Mutating an antibody Fv against a BACK domain-containing protein

The target was a BACK domain-containing protein from Protopolystoma xenopodis, possibly just one domain of it.

Target sequence: MEQDEDFLTLSADQLQQLVSSDKLCVSEEQVLDAVLRWLRHDPVGRQAEAPRLCSRVRFALLPRDCLLHLSRSEEFLTEQPWCKDFLIEALTYHLLPWEERRRIGSDRVKPRAPVGRPKLKK

Starting Fv: VH: EVQLVESGGGLVQPGGSLRLSCAASGYKFRDYVIHWVRQAPGKGLEWVGYNIPYNGNTNYNEKFKGRFTISSDKSKNTAYLQMNSLRAEDTAVYYCSRQGFGLRFDYWGQGTLVTVSS VL: DIQMTQSPSSLSASVGDRVTITCRASQATHNVLAWYQQKPGKAPKLLIYSASYLKTGVPSRFSGSGSGTDFTLTISSLQPEDFATYYCQESDNYIFTFGQGTKVEIK

The predicted pose of the binder on its target:
Amino acid sequence: MEQDEDFLTLSADQLQQLVSSDKLCVSEEQVLDAVLRWLRHDPVGRQAEAPRLCSRVRFALLPRDCLLHLSRSEEFLTEQPWCKDFLIEALTYHLLPWEERRRIGSDRVKPRAPVGRPKLKK
Amino acid sequence: EVQLVESGGGLVQPGGSLRLSCAASGYKFRDYVIHWVRQAPGKGLEWVGYNIPYNGNTNYNEKFKGRFTISSDKSKNTAYLQMNSLRAEDTAVYYCSRQGFGLRFDYWGQGTLVTVSS
Amino acid sequence: DIQMTQSPSSLSASVGDRVTITCRASQATHNVLAWYQQKPGKAPKLLIYSASYLKTGVPSRFSGSGSGTDFTLTISSLQPEDFATYYCQESDNYIFTFGQGTKVEIK
Repeated sequence: MEQDEDFLTLSADQLQQLVSSDKLCVSEEQVLDAVLRWLRHDPVGRQAEAPRLCSRVRFALLPRDCLLHLSRSEEFLTEQPWCKDFLIEALTYHLLPWEERRRIGSDRVKPRAPVGRPKLKK
Repeated sequence: EVQLVESGGGLVQPGGSLRLSCAASGYKFRDYVIHWVRQAPGKGLEWVGYNIPYNGNTNYNEKFKGRFTISSDKSKNTAYLQMNSLRAEDTAVYYCSRQGFGLRFDYWGQGTLVTVSS
Repeated sequence: DIQMTQSPSSLSASVGDRVTITCRASQATHNVLAWYQQKPGKAPKLLIYSASYLKTGVPSRFSGSGSGTDFTLTISSLQPEDFATYYCQESDNYIFTFGQGTKVEIK
């Protein structure tokens, strides 16, 4: 995700398109952080967009520690039923054996493809 | 625990000014919008306005524009309501409240009474 | 600006009664309607948000329903602690509006 504040001016549709991309070469924590920062930039006018934007964050790909932190410290989201559904999905995914995880065909557990880095000759 | 504590209410004459404070604790102050809501004796709730501590943005019920100013100080976790040119009809209990997700008021202070009387 | 009209302004009821309060918006909302309970001398307390979701800790006898312009708060079996004034609240275009309130009294 970009480190500049320019993304705070995006429309909800533009942000959704950006964070939905499989080609985004960032951690899922950075995707979540970008969505949360965008929402907090205008918390009166942007809150209605939170369910659809957060649905594009692949919660199951967040580290276990991130999920626990989110569940305890982001109460303005985690009190919402739609957010609890995402958290339960992600926590359930982390508790499943590898064989059962492999059977999940949801885009919500699909890793993002890394954008190529220059090959370093070392 | 989230707490909001209003202060600064009291007796003031018509035409006077008063500044109310709302001390917040138990959460990240800059991440939540702060609202002021008032209630005249025996009457209903009336929204006054808000301040977004994150960036300082405000909006007001049109009824109060020009007389009331809402601000905040992130370093003190405190919001303020500056009231000028007070009138008898401004007599009310003034509450501060935190905006929760869904544009709702999830935590309220106890209120502070402002009495505008000769 | 959206105007919110509550009905009735007051009602008398007995413990155990089913109580229904309505809130009508002058324009369609996006289900950002909340319900508050206020007892005399106390600050309002959030009961229901987004029209139908109970705040954590609110008894299940309270429920909310509705969409668009018409919203309802229902108390399925009124208890002694439920005698209070109830307010609806919505937001549109950066403006926040309360209904005028409904007082629920002991019959």

The site spanned the target's Arg40 to Ala50 and Glu75 to Trp82, largely helical stretches that mix charged and hydrophobic side chains. Residues are numbered sequentially along each chain, not by an antibody scheme. All structures and effects came from comparing predicted complexes, and none was measured. The starting Fv was the first incumbent.

1. With heavy-chain G100R/F101W and light-chain Y94Q, affinity was predicted to decrease. Heavy-chain Phe101 had nestled among target Gln47, Ala50, Phe76, Gln80 and Trp82, beside the tiny Gly100, while light-chain Tyr94 had hydrogen-bonded to target Asp42. The mutant could not be placed reliably, so its contacts were unknown, and it was dropped.

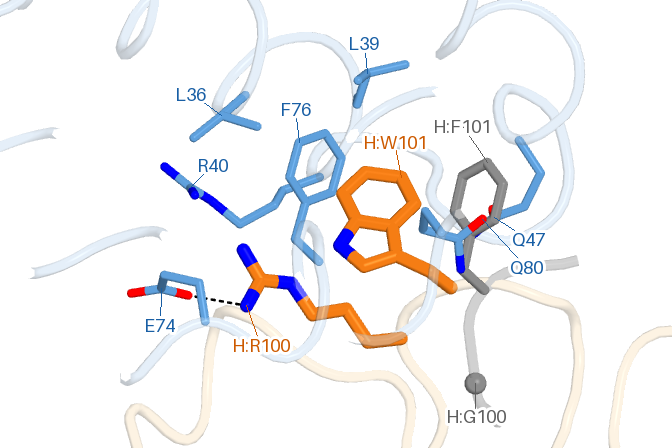
Heavy-chain F101W and G100R near target Gln47, Phe76 and Gln80, with old side chains gray, new ones orange and target residues blue. The close-ups each come from a single predicted structure, whose polar contacts are dashed; the text counts only contacts that most of the models share.

2. The modeled complex suggested that heavy-chain D31Y/F101W with light-chain Y94R tightened binding. Heavy-chain Tyr31 lay against target Arg40, as aspartate had. The larger Trp101 ring occupied the same pocket, reaching target Leu39 instead of Trp82. Light-chain Arg94 paired its positive charge with target Asp42 and kept contact with Val44. Since tryptophan was tolerated here, G100R or Y94Q became the likelier problem in mutant 1. This mutant became the incumbent.

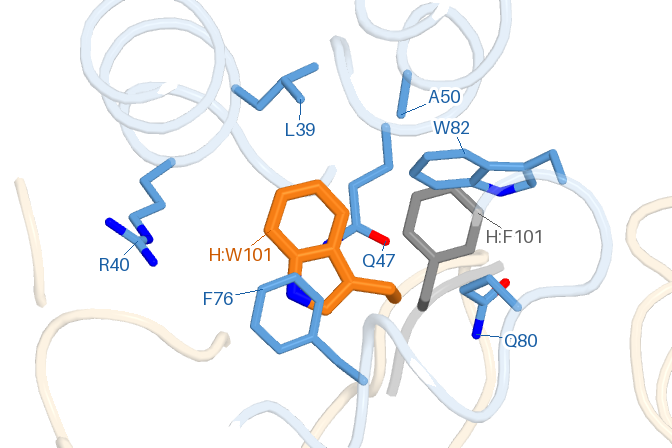
Heavy-chain F101W among target Leu39, Gln47, Ala50, Phe76, Gln80 and Trp82.

3. There was reason to expect that heavy-chain Y32F with light-chain Y49L/Y53F made binding weaker. Heavy-chain Phe32 sat more firmly against target Phe76, and light-chain Phe53 still met target Pro81. However, light-chain Leu49 lacked the hydroxyl that had bonded to the target's Glu79 backbone, and heavy-chain Arg104 lost its salt bridge to that glutamate. The missing hydroxyl was one plausible cause. The incumbent stayed.

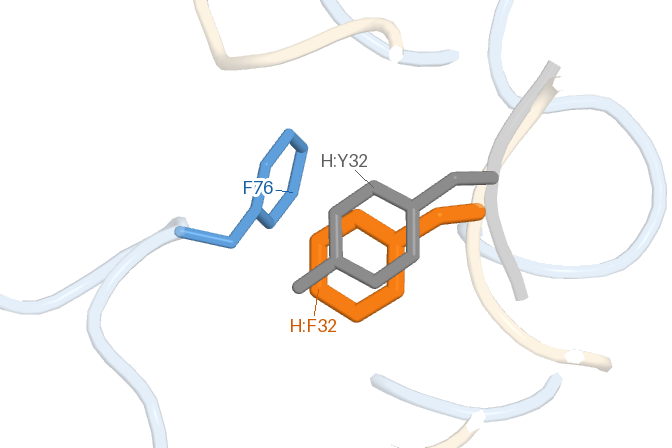
Heavy-chain Y32F beside target Phe76.

4. For heavy-chain Y32W/N55V, the computed call was worse. Trp32 leaned on target Phe76, which tyrosine had only grazed. Val55 touched target His41 but, having no polar side chain, could not reproduce asparagine's hydrogen bond to its backbone. Extra hydrophobic contact apparently did not make up for that bond, and neither mutation was kept.

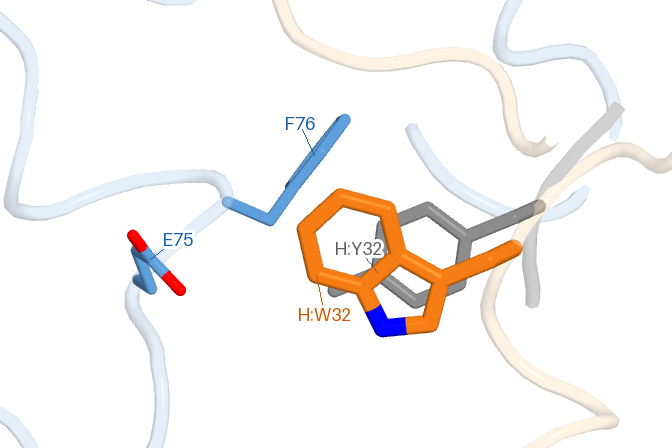
Heavy-chain Y32W near target Glu75 and Phe76.

5. With heavy-chain G100N and light-chain Y49Q/T56S in place, the binder was predicted to fall far short of the incumbent. No dependable complex emerged, and the mutant was discarded. Light-chain Thr56 had made no lasting contact, so suspicion fell on shortening the reach of light-chain Tyr49 toward target Glu79, or on adding a side chain at heavy-chain Gly100, next to target Gln47.

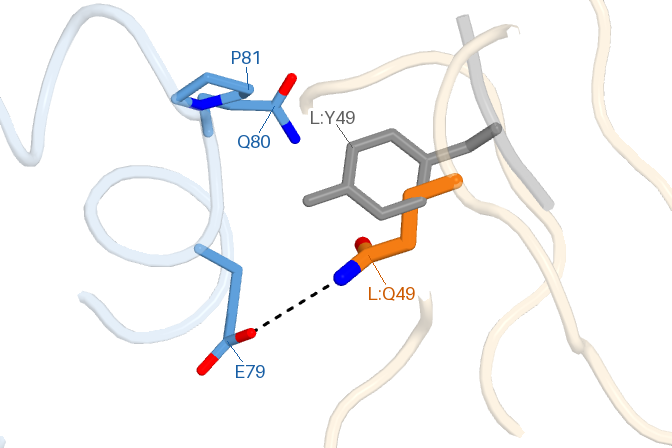
Light-chain Y49Q near target Glu79, Gln80 and Pro81.

6. Given heavy-chain Y31S/Y50H/G100L, predicted affinity fell sharply. Tyr31 and Tyr50 had covered target Arg40 and Val44, and both replacements were smaller. The mutant's placement was uncertain, as with the earlier Gly100 replacements. The CDR-H3 loop may need glycine's compactness or flexibility, although that position was never changed alone. The incumbent stood.

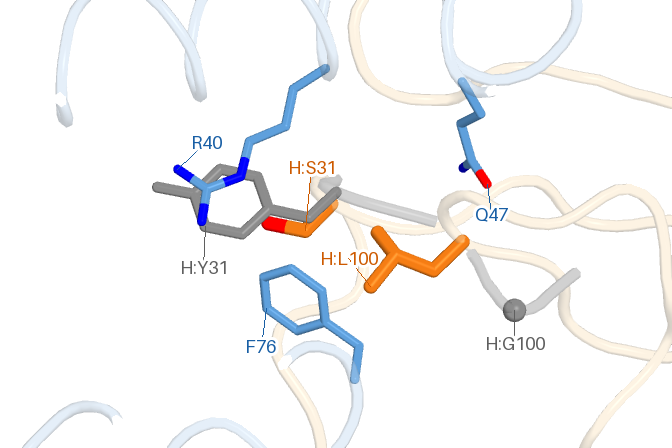
Heavy-chain G100L and Y31S laid onto the earlier design's pose, near target Arg40, Gln47 and Phe76.

7. Modeling suggested that heavy-chain I52V with light-chain Y49G/F96I loosened binding greatly. Heavy-chain Ile52 had rested on target Pro43 and light-chain Phe96 on target Val44. Both shrank, and light-chain position 49 lost its side chain entirely. Removing so much surface may have undermined the fit, but there was no trustworthy structure to check. Nothing was carried forward.

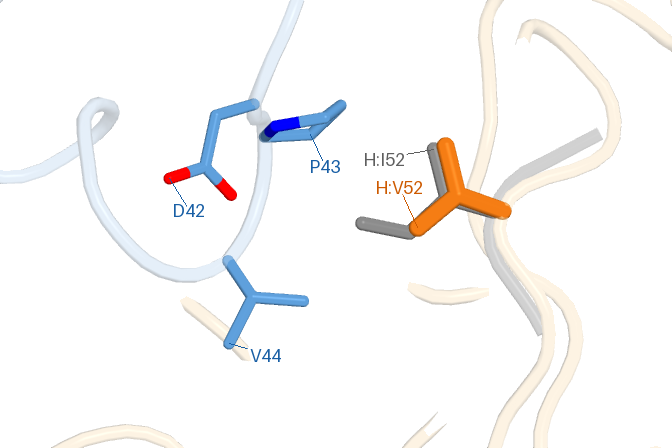
Heavy-chain I52V laid onto the earlier design's pose, near target Asp42, Pro43 and Val44.

8. Heavy-chain Y50T/I52T with light-chain Y49L was expected to make binding much weaker. Short, polar threonines replaced the side chains covering the target's hydrophobic Val44 and Pro43, and the binder found no convincing orientation. Mutant 3 had retained one despite Y49L, which hinted that the threonines contributed. The mutant was set aside.

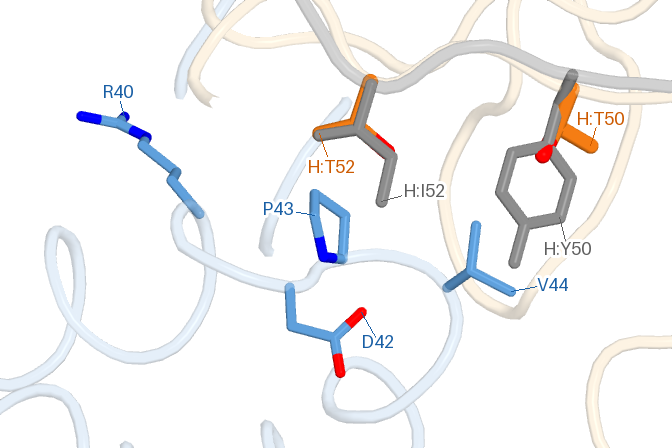
Heavy-chain I52T and Y50T near target Asp42, Pro43 and Val44.

9. The predicted call on heavy-chain Y32H/Y54P with light-chain Y53T was better. Heavy-chain His32 made no persistent contact where tyrosine had brushed target Phe76. Heavy-chain Pro54 gave up tyrosine's contact with target His41 and only skimmed Arg40, while light-chain Thr53 let go of target Pro81. These losses did not explain the gain, but suggested that the three tyrosines were dispensable. This mutant became the incumbent.

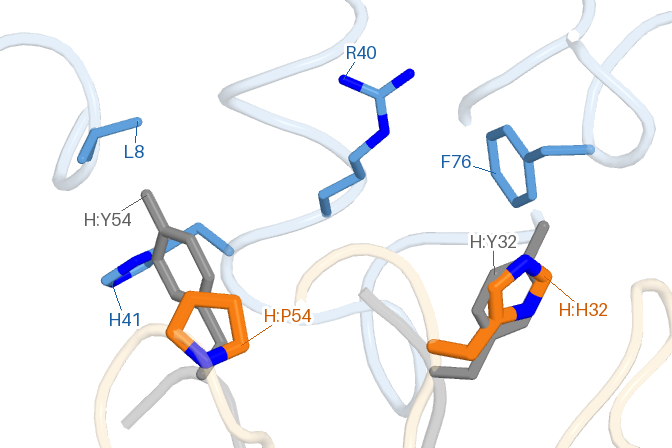
Heavy-chain Y54P and Y32H near target Arg40, His41 and Phe76.

10. Carrying heavy-chain R104A and light-chain V32N, the modeled binder appeared to outbind the incumbent by a wide margin. Neither new side chain held the target, and the heavy-chain salt bridges from Arg104 to target Glu79 and from Arg98 to target Glu75 disappeared. In exchange, the heavy-chain Gly100 backbone bonded to target Gln47, Trp101 bonded to the target's Phe76 backbone, and His32 settled against Phe76. Removing the long arginine may have let CDR-H3 seat more closely, though V32N, at a position that had grazed target Gln47, could also have mattered. The pair went forward in the new incumbent.

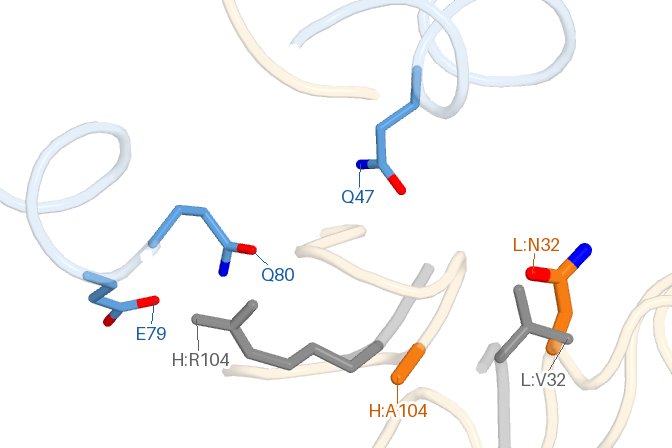
Heavy-chain R104A and light-chain V32N near target Gln47, Glu79 and Gln80.

11. With heavy-chain Y31D/I52T and light-chain S91A, affinity was expected to decline. Heavy-chain Asp31 still met target Arg40, and light-chain position 91 remained out of contact. Heavy-chain Thr52 only brushed target Pro43, and the hydrogen bonds from heavy-chain Gln99 and Trp101 to the target backbone vanished. New contacts from light-chain Tyr49 and heavy-chain Pro54 apparently did not compensate for this looser seating. The incumbent remained.

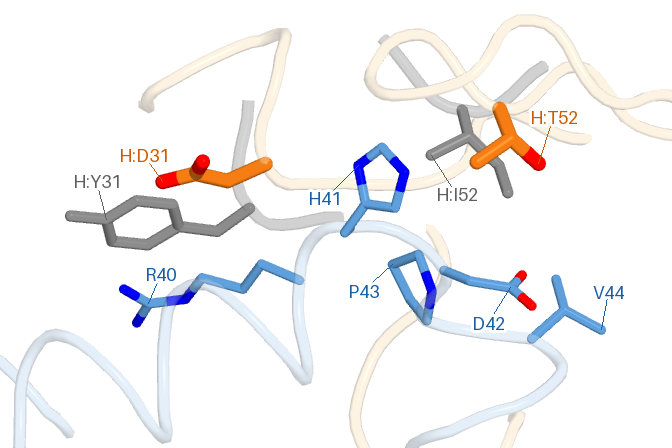
Heavy-chain I52T and Y31D along target Arg40 to Val44.

12. The prediction indicated that heavy-chain Y31N/Y50E with light-chain F96Y loosened binding severely. The complex was too uncertain to read. Heavy-chain Tyr31 had lain against target Arg40, while heavy-chain Tyr50 and light-chain Phe96 had flanked target Val44. A charge and an added hydroxyl would plausibly suit that valine poorly, and glutamate might also repel target Asp42. The mutant was dropped.

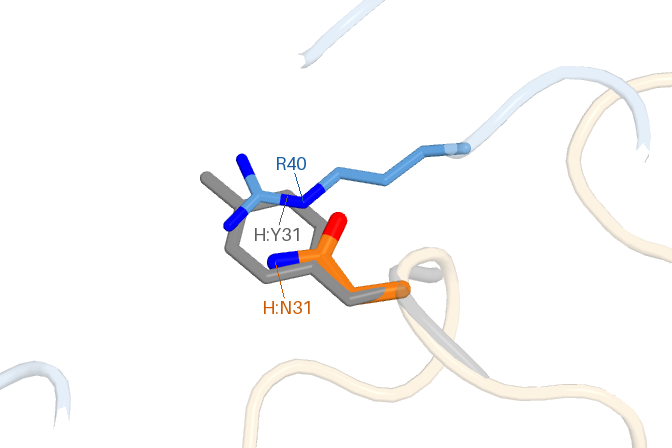
Heavy-chain Y31N laid onto the earlier design's pose, beside target Arg40.

13. There were grounds to expect that heavy-chain Y31D/N55M with light-chain R94Q made binding far weaker. Heavy-chain Asp31 gained a salt bridge to target Arg40, but Met55 lost hold of target His41 and its backbone. Neutral light-chain Gln94 kept target Val44 while losing the salt bridge to Asp42. The new ion pair seemed a poor trade for those polar anchors, and the incumbent was retained.

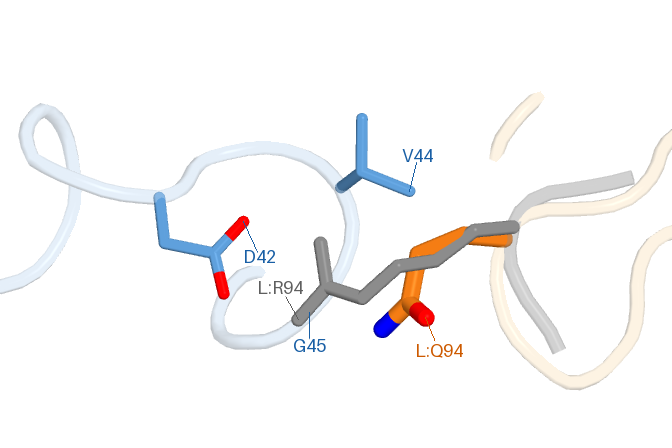
Light-chain R94Q near target Asp42, Val44 and Gly45.

14. For light-chain Y49F/R94M, the computed verdict was far worse. In the incumbent, Tyr49 hydrogen-bonded to target Gln80 and Arg94 paired with target Asp42. The replacements kept much of the bulk but removed the polar ends, and no credible binding mode remained. At least one of those polar groups was probably important. Neither mutation was kept.

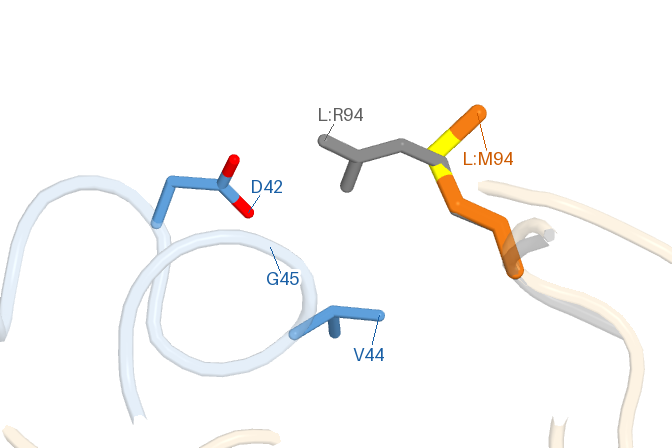
Light-chain R94M laid onto the earlier design's pose, near target Asp42, Val44 and Gly45.

15. With heavy-chain H32F and light-chain R94Y in place, the binder was predicted to roughly match the incumbent. Heavy-chain Phe32 met target Phe76 as histidine had. Light-chain Tyr94 exchanged the salt bridge for a hydrogen bond to target Asp42 and covered Val44 and Gly45. This suggested that position 94 needed a partner for the aspartate, but not necessarily a charged one. The incumbent was unchanged.

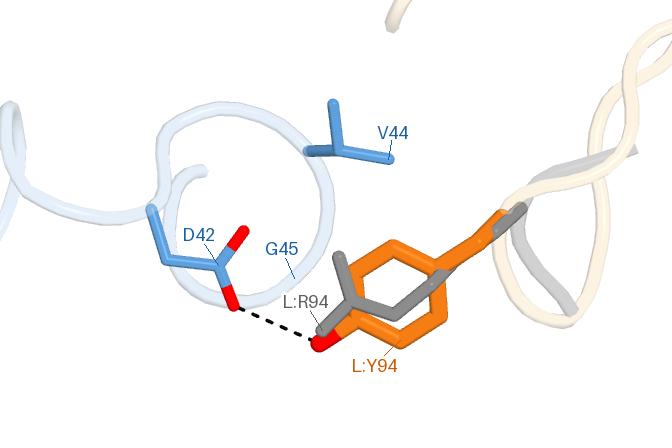
Light-chain R94Y near target Asp42, Val44 and Gly45.

16. Given heavy-chain I52P and light-chain F96W, predicted affinity stayed about level. Heavy-chain Pro52 left target Pro43, but neighboring Pro53 took over, and Asn55 now bonded to the target's His41 backbone through its own backbone. Light-chain Trp96 kept an aromatic face on target Val44, although heavy-chain Val33 lost that contact. The rearrangement apparently preserved enough coverage, and the incumbent stayed.

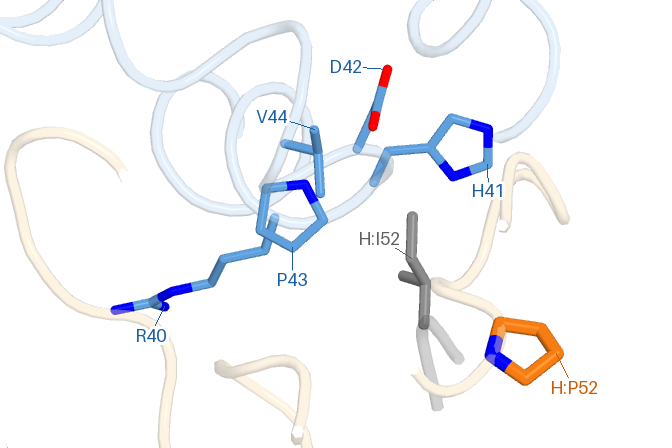
Heavy-chain I52P along target Arg40 to Val44.

Mutant 10 was the best overall, with a confidently modeled interface and predicted binding far better than the start. It carried heavy-chain D31Y/Y32H/Y54P/F101W/R104A and light-chain V32N/Y53T/Y94R.

Final Fv: VH: EVQLVESGGGLVQPGGSLRLSCAASGYKFRYHVIHWVRQAPGKGLEWVGYNIPPNGNTNYNEKFKGRFTISSDKSKNTAYLQMNSLRAEDTAVYYCSRQGWGLAFDYWGQGTLVTVSS VL: DIQMTQSPSSLSASVGDRVTITCRASQATHNNLAWYQQKPGKAPKLLIYSASTLKTGVPSRFSGSGSGTDFTLTISSLQPEDFATYYCQESDNRIFTFGQGTKVEIK

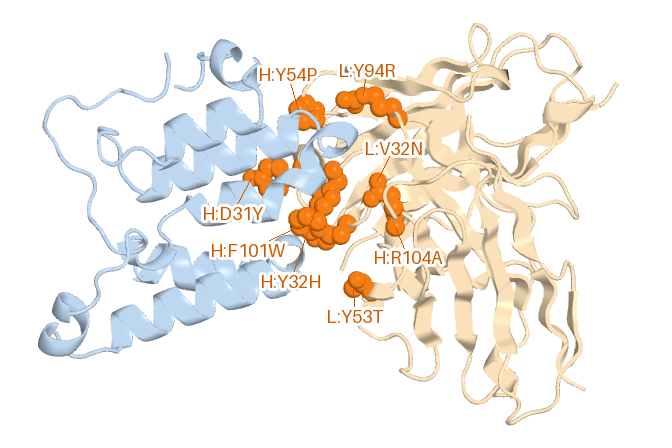
The final complex, with the target pale blue, the binder pale orange and side chains that differ from the start as orange spheres.

The predictions favored hydrophobic cover for target Pro43 and Val44, supplied by heavy-chain Val33, Tyr50, Ile52 and Leu103 and an aromatic at light-chain 96. They also favored a large aromatic at heavy-chain 101, between target Ala50, Phe76, Leu77 and Trp82, with Gly100, Gly102 and Leu103 offering backbone hydrogen bonds to target Gln47. Around this core, the preferred polar partners were arginine or tyrosine at light-chain 94 for target Asp42, heavy-chain Asn55 for the target's His41 backbone, and light-chain Tyr49 for target Gln80. The best design also set heavy-chain Tyr31 against target Arg40 and had a small residue at heavy-chain 104, with light-chain Lys55 pairing with target Glu79.

The predictions argued against side chains at heavy-chain 100, small or polar replacements at heavy-chain 50, stripping the polar anchors, and pursuing salt bridges at the expense of close fit. Because mutations always came in groups, each of these preferences remained an inference.